The target is small ribosomal subunit protein uS7 from Chloroherpeton thalassium.

Target sequence: MRRKAASKRLTLTDQRFNDEIIYRLINAVMIDGKKSVATKVVYDAMDIVGEKSEESALDVFHKAMTNISPVVEVRGKRVGGATYQIPMEVRAERRVALALRWLKKYSESRSGKSMATRLAAEILDASNSQGSAVKKREEVHKMAEANKAFSHFRF

Starting binder sequence: SEEYEREIEELRRQLGEGSEAAEQIVRLLKRFLREKSEESWNEFMKELIKFYVDNGVNPMKLVIAIFKDAGIEPDEEALLKTFE

Modelled complex:
Amino acid sequence: MRRKAASKRLTLTDQRFNDEIIYRLINAVMIDGKKSVATKVVYDAMDIVGEKSEESALDVFHKAMTNISPVVEVRGKRVGGATYQIPMEVRAERRVALALRWLKKYSESRSGKSMATRLAAEILDASNSQGSAVKKREEVHKMAEANKAFSHFRF
Amino acid sequence: SEEYEREIEELRRQLGEGSEAAEQIVRLLKRFLREKSEESWNEFMKELIKFYVDNGVNPMKLVIAIFKDAGIEPDEEALLKTFE
Repeated sequence: MRRKAASKRLTLTDQRFNDEIIYRLINAVMIDGKKSVATKVVYDAMDIVGEKSEESALDVFHKAMTNISPVVEVRGKRVGGATYQIPMEVRAERRVALALRWLKKYSESRSGKSMATRLAAEILDASNSQGSAVKKREEVHKMAEANKAFSHFRF
Repeated sequence: SEEYEREIEELRRQLGEGSEAAEQIVRLLKRFLREKSEESWNEFMKELIKFYVDNGVNPMKLVIAIFKDAGIEPDEEALLKTFE
């Protein structure tokens, strides 16, 4: 029996860095389908990162993403009308999705003139294990640890 | 009691400006001990974790003191290890 050849997989990447995660960041920043505006914001941010670092902007960005990506979280489960917080390992695809969501959210919360400036600052901070997105990762991880440790004091 | 007040003052000394945050933990834990609801527990836990992440100071001696003042004997070793 002849199997159909697997469809050629297209890895969606951005045009400047040829990077999948940069492509996903552009989509995450995009408002109202305005991809060219989001692309300019992300590329301007990467220019700032490159100017302020001896490492390449792309290397700094991936270091930042690693430092933001969570490996465990709590998830609420409803049992008999009560909600329990259960520590669970975060699946790889969700790790990237959460890191991008937090990078965007906490960049938007920063002071600064432009989104590009704020995004660059958050990327640089995260690459040094600092900033609000990395703090969110720490909160999520510590919440999972604490829920395990406090289990016998719940109710 | 005097025990948890000492722990609050020690945390204030360590943080300089952290006395408001430590008092928030006290209020939320006392609310949980009164109400014993999922909501009050989740609010306490959220603020406890935020305090630790924001300040880098182990809050468990304070939590233990509040439990003891309320007549609850916690597993102190397990609690202290949570934020080591």

All structures and binding outcomes here are computed predictions, not measurements.

Problem: The starting binder is the first reference. Its Trp41 rests against target Phe150 and Arg154, and its Val53 against target Lys135, Glu138 and Glu139. What do W41Y and V53K do?

Solution: Predicted binding is weaker, so the reference stays. The variant cannot be placed reliably on the target. Both swaps add polar groups, which may be costly to bury.

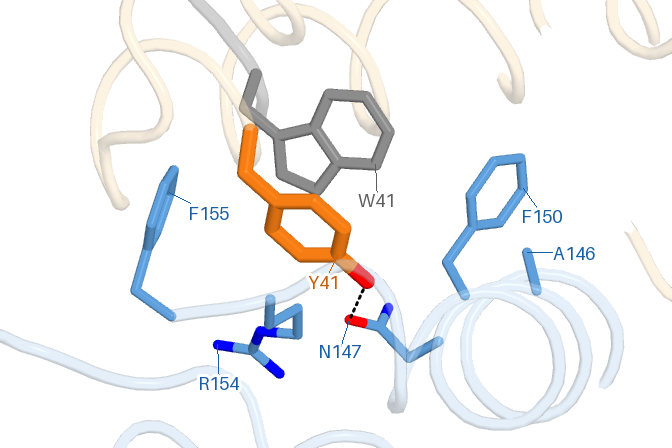
W41Y near target Phe150 and Arg154, with the old side chain gray, the new one orange and target residues blue. Only one of the repeated predictions is pictured each time, with dashes for its possible hydrogen bonds; some don't hold up in repeat predictions, and the text doesn't count them.

Problem: Binder Met45 lies against target Met143, Ala146, Asn147 and Phe150, while binder Phe83 touches target Lys142. How does a variant with M45W and F83M fare?

Solution: It scores far below the reference and is dropped. Its position on the target is uncertain. Rigid, bulky tryptophan may not fit where methionine does, though the swap at 83 could also matter.

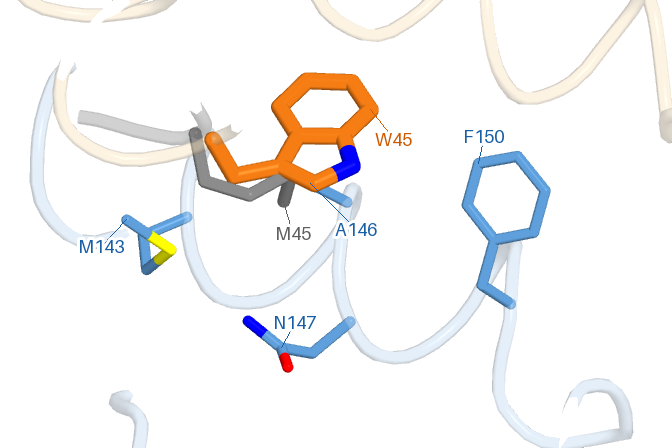
M45W with target Met143, Ala146, Asn147 and Phe150.

Problem: Binder Ile49 meets target Glu139, Lys142 and Met143, and binder Phe67 meets target Phe150. What follows from I49V and F67M?

Solution: Predicted binding is stronger, and this variant becomes the reference. Val49 keeps the same partners. Met67 reaches target Phe153 as well as Phe150, while binder Pro74 loses Phe153. A smaller or more flexible side chain may ease the fit, but neither swap is tested alone.

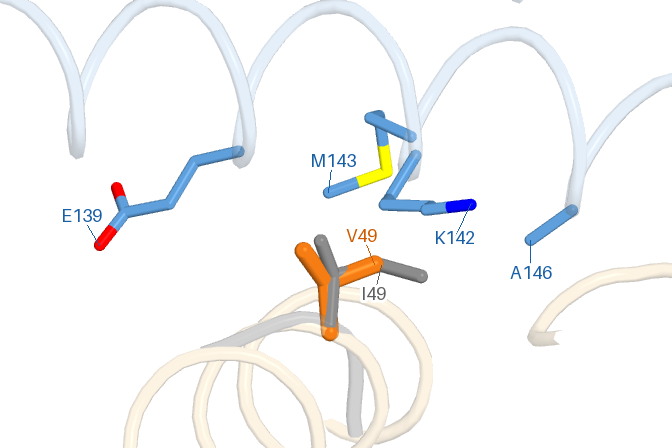
I49V with target Glu139, Lys142, Met143 and Ala146.

Problem: Binder Leu15 has no steady target contact, and binder Trp41 now touches target Phe150 and Phe153. Where do L15A and W41M leave the design?

Solution: It scores above the reference, and both swaps are kept. Met41 lies against target Phe150 and Arg154, while Ala15 makes no steady contact. Binder Glu38 gains target Tyr84 and a salt bridge to Arg154, and binder Lys46 reaches target Met143. Binder Asp54 loses a salt bridge to target Lys135. Slimmer methionine may let its neighbours settle closer, although Ala15 could act indirectly.

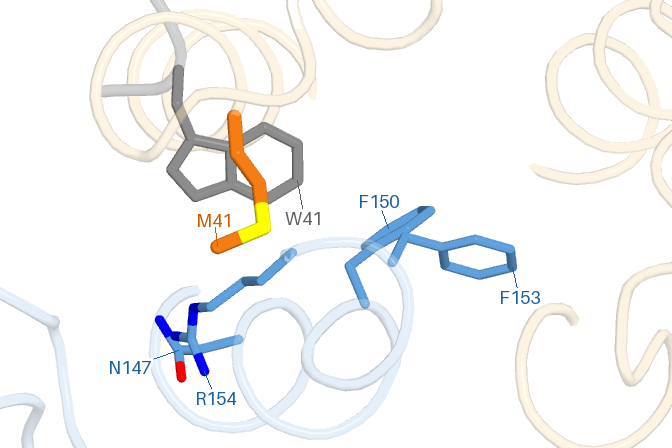
W41M with target Asn147, Phe150, Phe153 and Arg154.

Problem: Binder Met41 and Leu48 both touch target Phe150, and Met41 also meets Arg154. What happens with M41Y and L48K?

Solution: Predicted binding is far weaker, and both are discarded. No dependable complex emerges. Lysine would put a charge against an aromatic patch that probably prefers hydrocarbon, and tyrosine may fit poorly too.

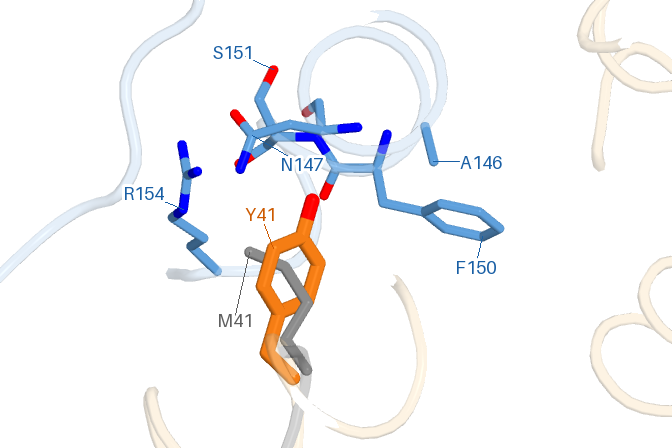
M41Y laid onto the earlier design's pose, near target Phe150, Ser151 and Arg154.

Problem: Binder Asp75 sits in a loop with no steady target contact. What is the effect of D75P?

Solution: The variant scores about level with the reference, which stays. Pro75 touches target Phe153, but an added contact need not bring a predicted gain.

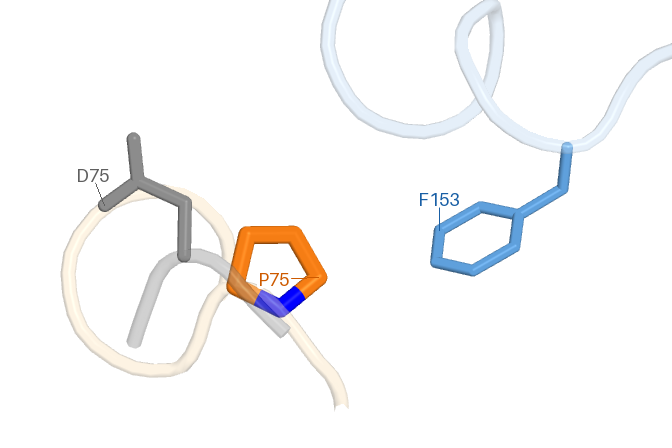
D75P with target Phe153.

Problem: Binder Phe32 rests on target Phe153, and binder Glu84 only grazes target Lys142. How do F32L and E84D compare?

Solution: The pair scores below the reference and is set aside. Leu32 touches target Phe155 instead, and Asp84 still just brushes Lys142. Binder Val63 loses target Phe150, and binder Thr82 trades target Glu145 for Ala149. Losing the ring-to-ring contact at 32 is a plausible cause.

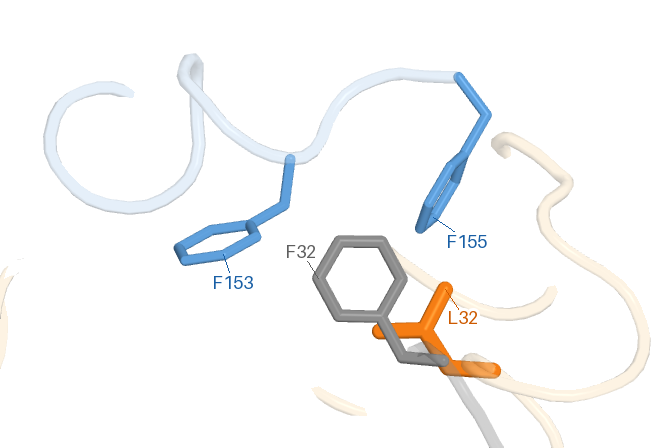
F32L with target Phe153 and Phe155.

Problem: Binder Lys36, in a loop, has no steady target contact. What does K36R do?

Solution: This single swap makes predicted binding stronger and joins the reference. Arg36 hydrogen-bonds to the backbone of target Phe153, lies along Arg154 and Phe155, and forms a backbone-to-backbone hydrogen bond with Phe155. Binder Phe32 gains target Phe150 and Arg154, and binder Met41 gains Ser151. The charge is unchanged, so arginine's broad, hydrogen-donating tip probably helps secure the target's tail.

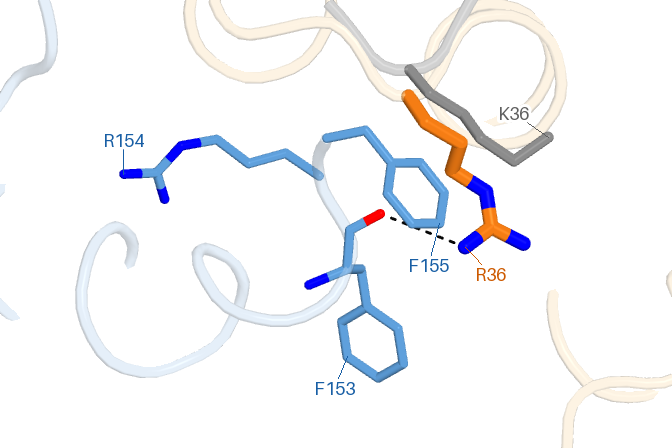
K36R with target Phe153, Arg154 and Phe155.

Problem: Binder Val49 touches target Glu139, Lys142 and Met143, while binder Met67 now touches only Phe153. What comes of V49A and M67S?

Solution: The variant scores far below the reference and is dropped. Its placement is unreliable. Both swaps remove nonpolar bulk, probably leaving gaps at the interface or within the binder.

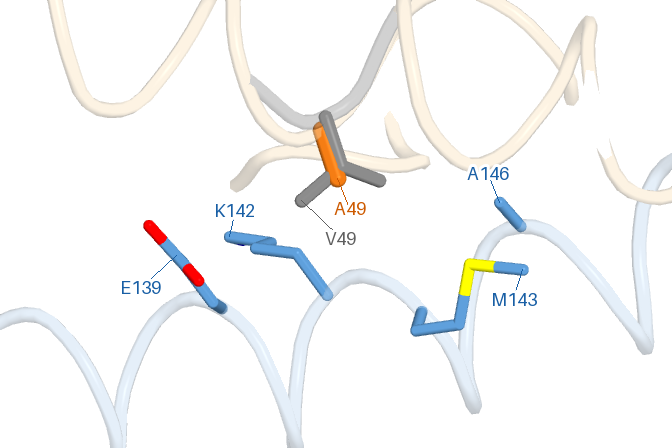
V49A laid onto the earlier design's pose, near target Glu139, Lys142 and Met143.

Problem: Binder Met41 contacts target Phe150, Ser151 and Arg154, and binder Val53 contacts target Lys135 and Glu139. What about M41W with V53H?

Solution: Predicted binding is far weaker, leaving the reference unchanged. No clear binding arrangement is found. Earlier references accommodated Trp41, so His53 may be the obstacle, or tryptophan may crowd the tail now held by binder Arg36.

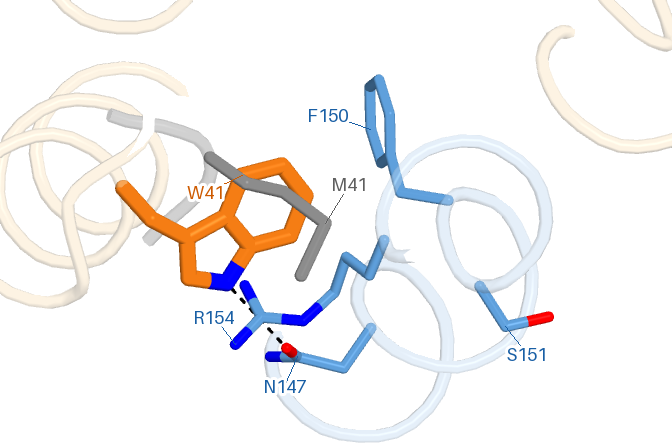
M41W with target Asn147, Phe150, Ser151 and Arg154.

Problem: Binder Arg36 holds target Phe153, Arg154 and Phe155, and binder Met45 covers target Met143, Ala146, Asn147 and Phe150. How do R36D and M45Y fare?

Solution: Together they score far below the reference, and neither is kept. The modelled complex is too uncertain to read. Aspartate lacks arginine's reach and hydrogen donors, and tyrosine may be too bulky at 45.

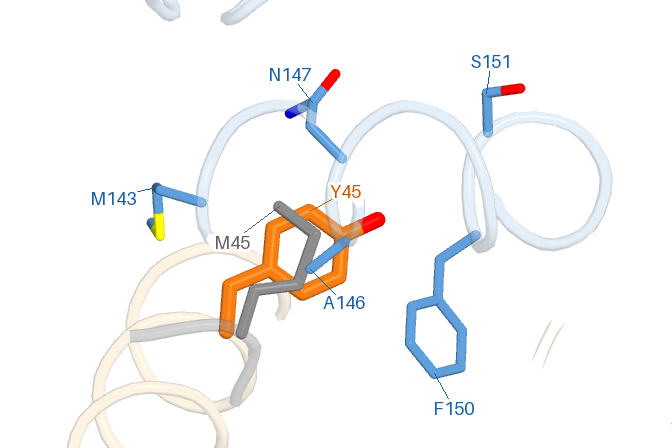
M45Y with target Met143, Ala146, Asn147 and Phe150.

Problem: Binder Leu48 sits against target Phe150, and binder Val53 against target Lys135 and Glu139. What results from L48F and V53A?

Solution: The reference stays, as predicted binding is far weaker. The variant finds no trustworthy position. Both residues remain nonpolar, so shape may be the issue: phenylalanine could overfill one spot and alanine underfill the other.

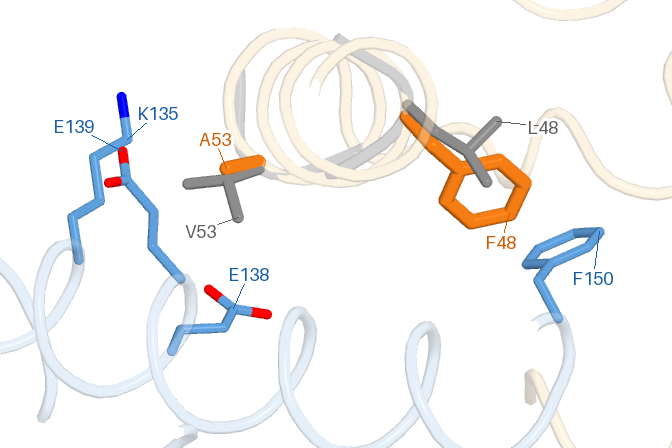
V53A and L48F laid onto the earlier design's pose, with target Lys135, Glu138, Glu139 and Phe150.

Problem: Binder Lys50 has no steady target contact. Binder Thr82 touches target Glu145, and its backbone hydrogen-bonds to target Lys142. What do K50R and T82V do?

Solution: The variant scores above the reference and replaces it. Arg50 forms a salt bridge with target Glu139. Val82 keeps threonine's contacts and adds target Ala146, while binder Phe32 loses target Phe150. The new charge pair could explain the gain, as could a methyl replacing a hydroxyl beside alanine.

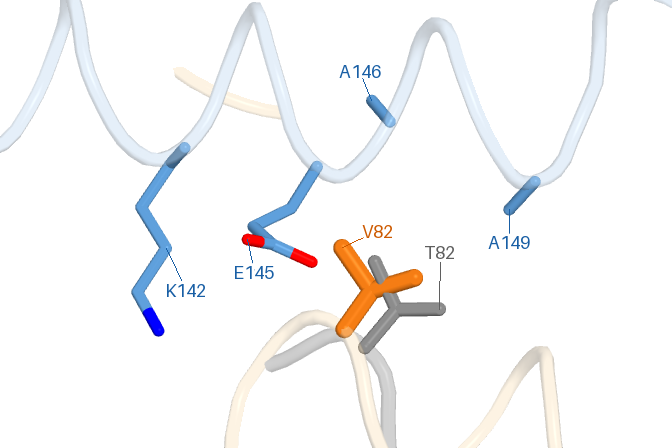
T82V with target Lys142, Glu145, Ala146 and Ala149.

Problem: Binder Phe32 touches target Phe153 and Arg154, and binder Met41 touches target Phe150, Ser151 and Arg154. What follows from F32Y and M41N?

Solution: Predicted binding is far weaker, so both are dropped. Tyr32 hydrogen-bonds to the backbone of target Phe153, and Asn41 only skims target Asn147 and Arg154. Binder Arg36 loses its hydrogen bonds to the tail and its contact with Arg154. Binder Glu38 gains target Thr83 and Gln85, and binder Asp54 regains target Lys135, without compensating. Tyrosine may displace Arg36, while asparagine probably leaves Phe150 poorly covered.

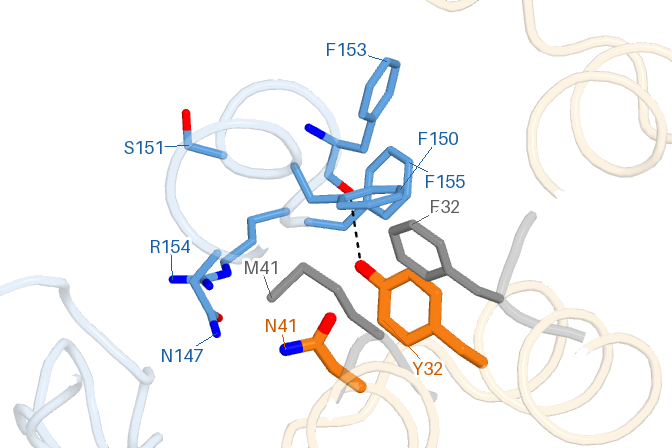
M41N and F32Y with target Phe150, Ser151, Phe153 and Arg154.

Problem: Binder Asn42 lightly brushes target Gln85, Met143 and Asn147, and binder Ile72 rests on target Phe153. How does the design respond to N42E and I72Q?

Solution: It scores far below the reference, which is retained. Glu42 only grazes Gln85, and Gln72 scarcely reaches Phe153. Binder Arg36 loses its backbone bond to target Phe155, and binder Met41 loses target Ser151. Removing nonpolar support from Phe153 may loosen the tail, though the new charge could contribute.

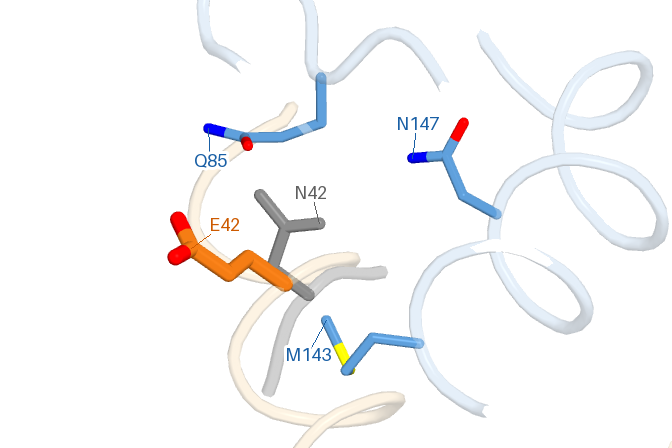
N42E with target Gln85, Met143 and Asn147.

Problem: Binder Phe32 lies against target Phe153 and Arg154, and binder Val63 against target Phe150. What happens with F32L and V63Y?

Solution: Neither is kept, because predicted binding is far weaker. The binder cannot be positioned with confidence. The earlier Leu32 variant lost less ground, suggesting that tyrosine crowds the space beside Phe150, though the other swaps differ too.

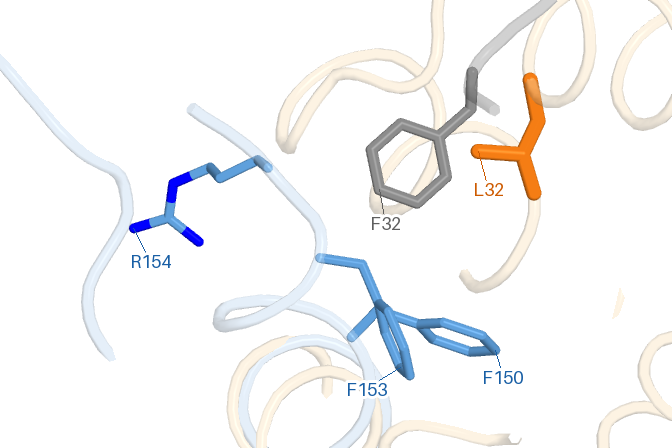
F32L laid onto the earlier design's pose, with target Phe150, Phe153 and Arg154.

Problem: Binder Asn42 grazes target Gln85, Met143 and Asn147, while binder Met45 sits against target Met143, Ala146, Asn147 and Phe150. What do N42H and M45H do?

Solution: This variant scores far below the reference and is discarded. How it would dock is unclear. A rigid polar ring at 45 probably cannot follow the surface as methionine does, but His42 may share the blame.

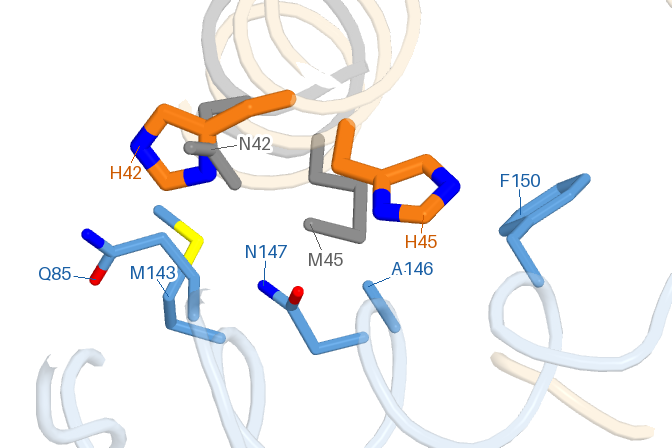
M45H and N42H with target Gln85, Met143, Asn147 and Phe150.

Problem: Binder Met41 and Phe44 both contact target Phe150, and Met41 also reaches Ser151 and Arg154. What is the effect of M41Q and F44Y?

Solution: Predicted binding is far weaker, and the reference stands. No reliable arrangement appears. Both swaps roughly preserve size but add polar groups, which may lack hydrogen-bond partners around Phe150.

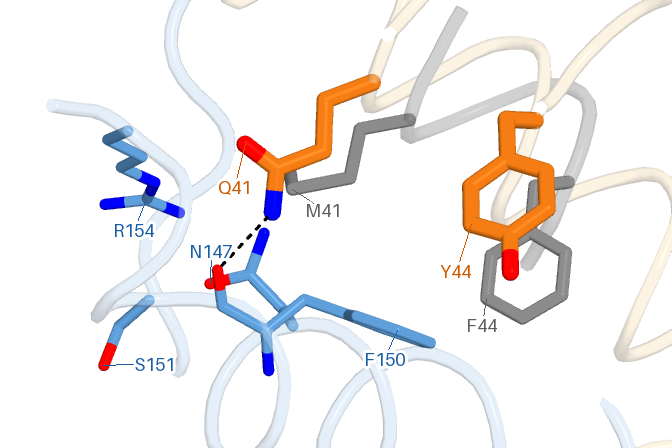
M41Q and F44Y with target Asn147, Phe150, Ser151 and Arg154.

Problem: Binder Arg36 grips target Phe153, Arg154 and Phe155, and binder Met45 meets target Met143, Ala146, Asn147 and Phe150. How do R36K and M45E fare?

Solution: They score far below the reference and are dropped. The complex is again poorly defined. Reverting to lysine undoes an earlier gain, but Lys36 designs could still dock, so burying a charge at 45 is probably the larger cost.

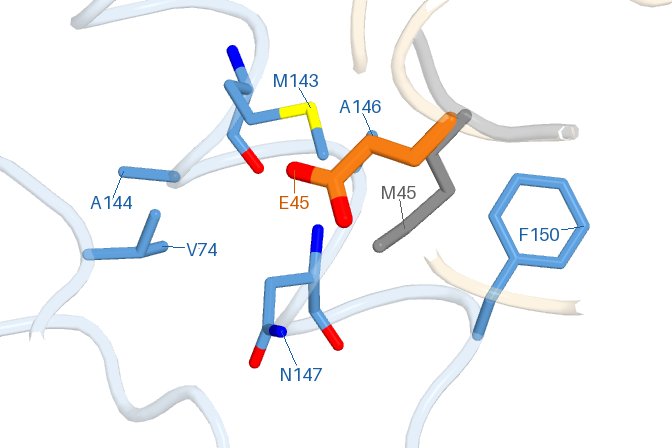
M45E laid onto the earlier design's pose, near target Met143, Ala146, Asn147 and Phe150.

The best design carries L15A, K36R, W41M, I49V, K50R, F67M and T82V. Its interface is confidently modelled, and its predicted binding is far stronger than the starting binder's.

Final binder sequence: SEEYEREIEELRRQAGEGSEAAEQIVRLLKRFLRERSEESMNEFMKELVRFYVDNGVNPMKLVIAIMKDAGIEPDEEALLKVFE

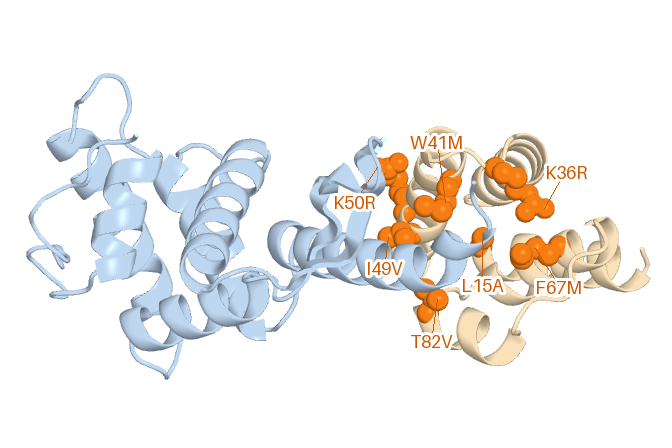
The whole final complex, with the target pale blue, the binder pale orange and side chains that differ from the start as orange spheres.

The predictions favor a close-fitting nonpolar pocket around target Phe150, built from binder Met41, Phe44, Met45, Leu48, Met60, Val63 and Leu79. Flexible methionine suits 41 and 45. Along the same target helix, they favor compact valines at binder positions 49, 53 and 82, with Arg50 pairing with target Glu139 and binder Tyr52 and Phe83 against target Lys142.

At the target's tail, they favor binder Phe32, Met67 and Ile72 around Phe153, an acidic Glu38 opposite Arg154, and Arg36 bonding to the backbone. Arg36 is the only gain traced to a single swap, so the other preferences are less certain. The changes to avoid appear to be polar, charged or oversized side chains around target Phe150, stripping nonpolar cover from Phe153, and shrinking binder positions 49 or 53 to alanine.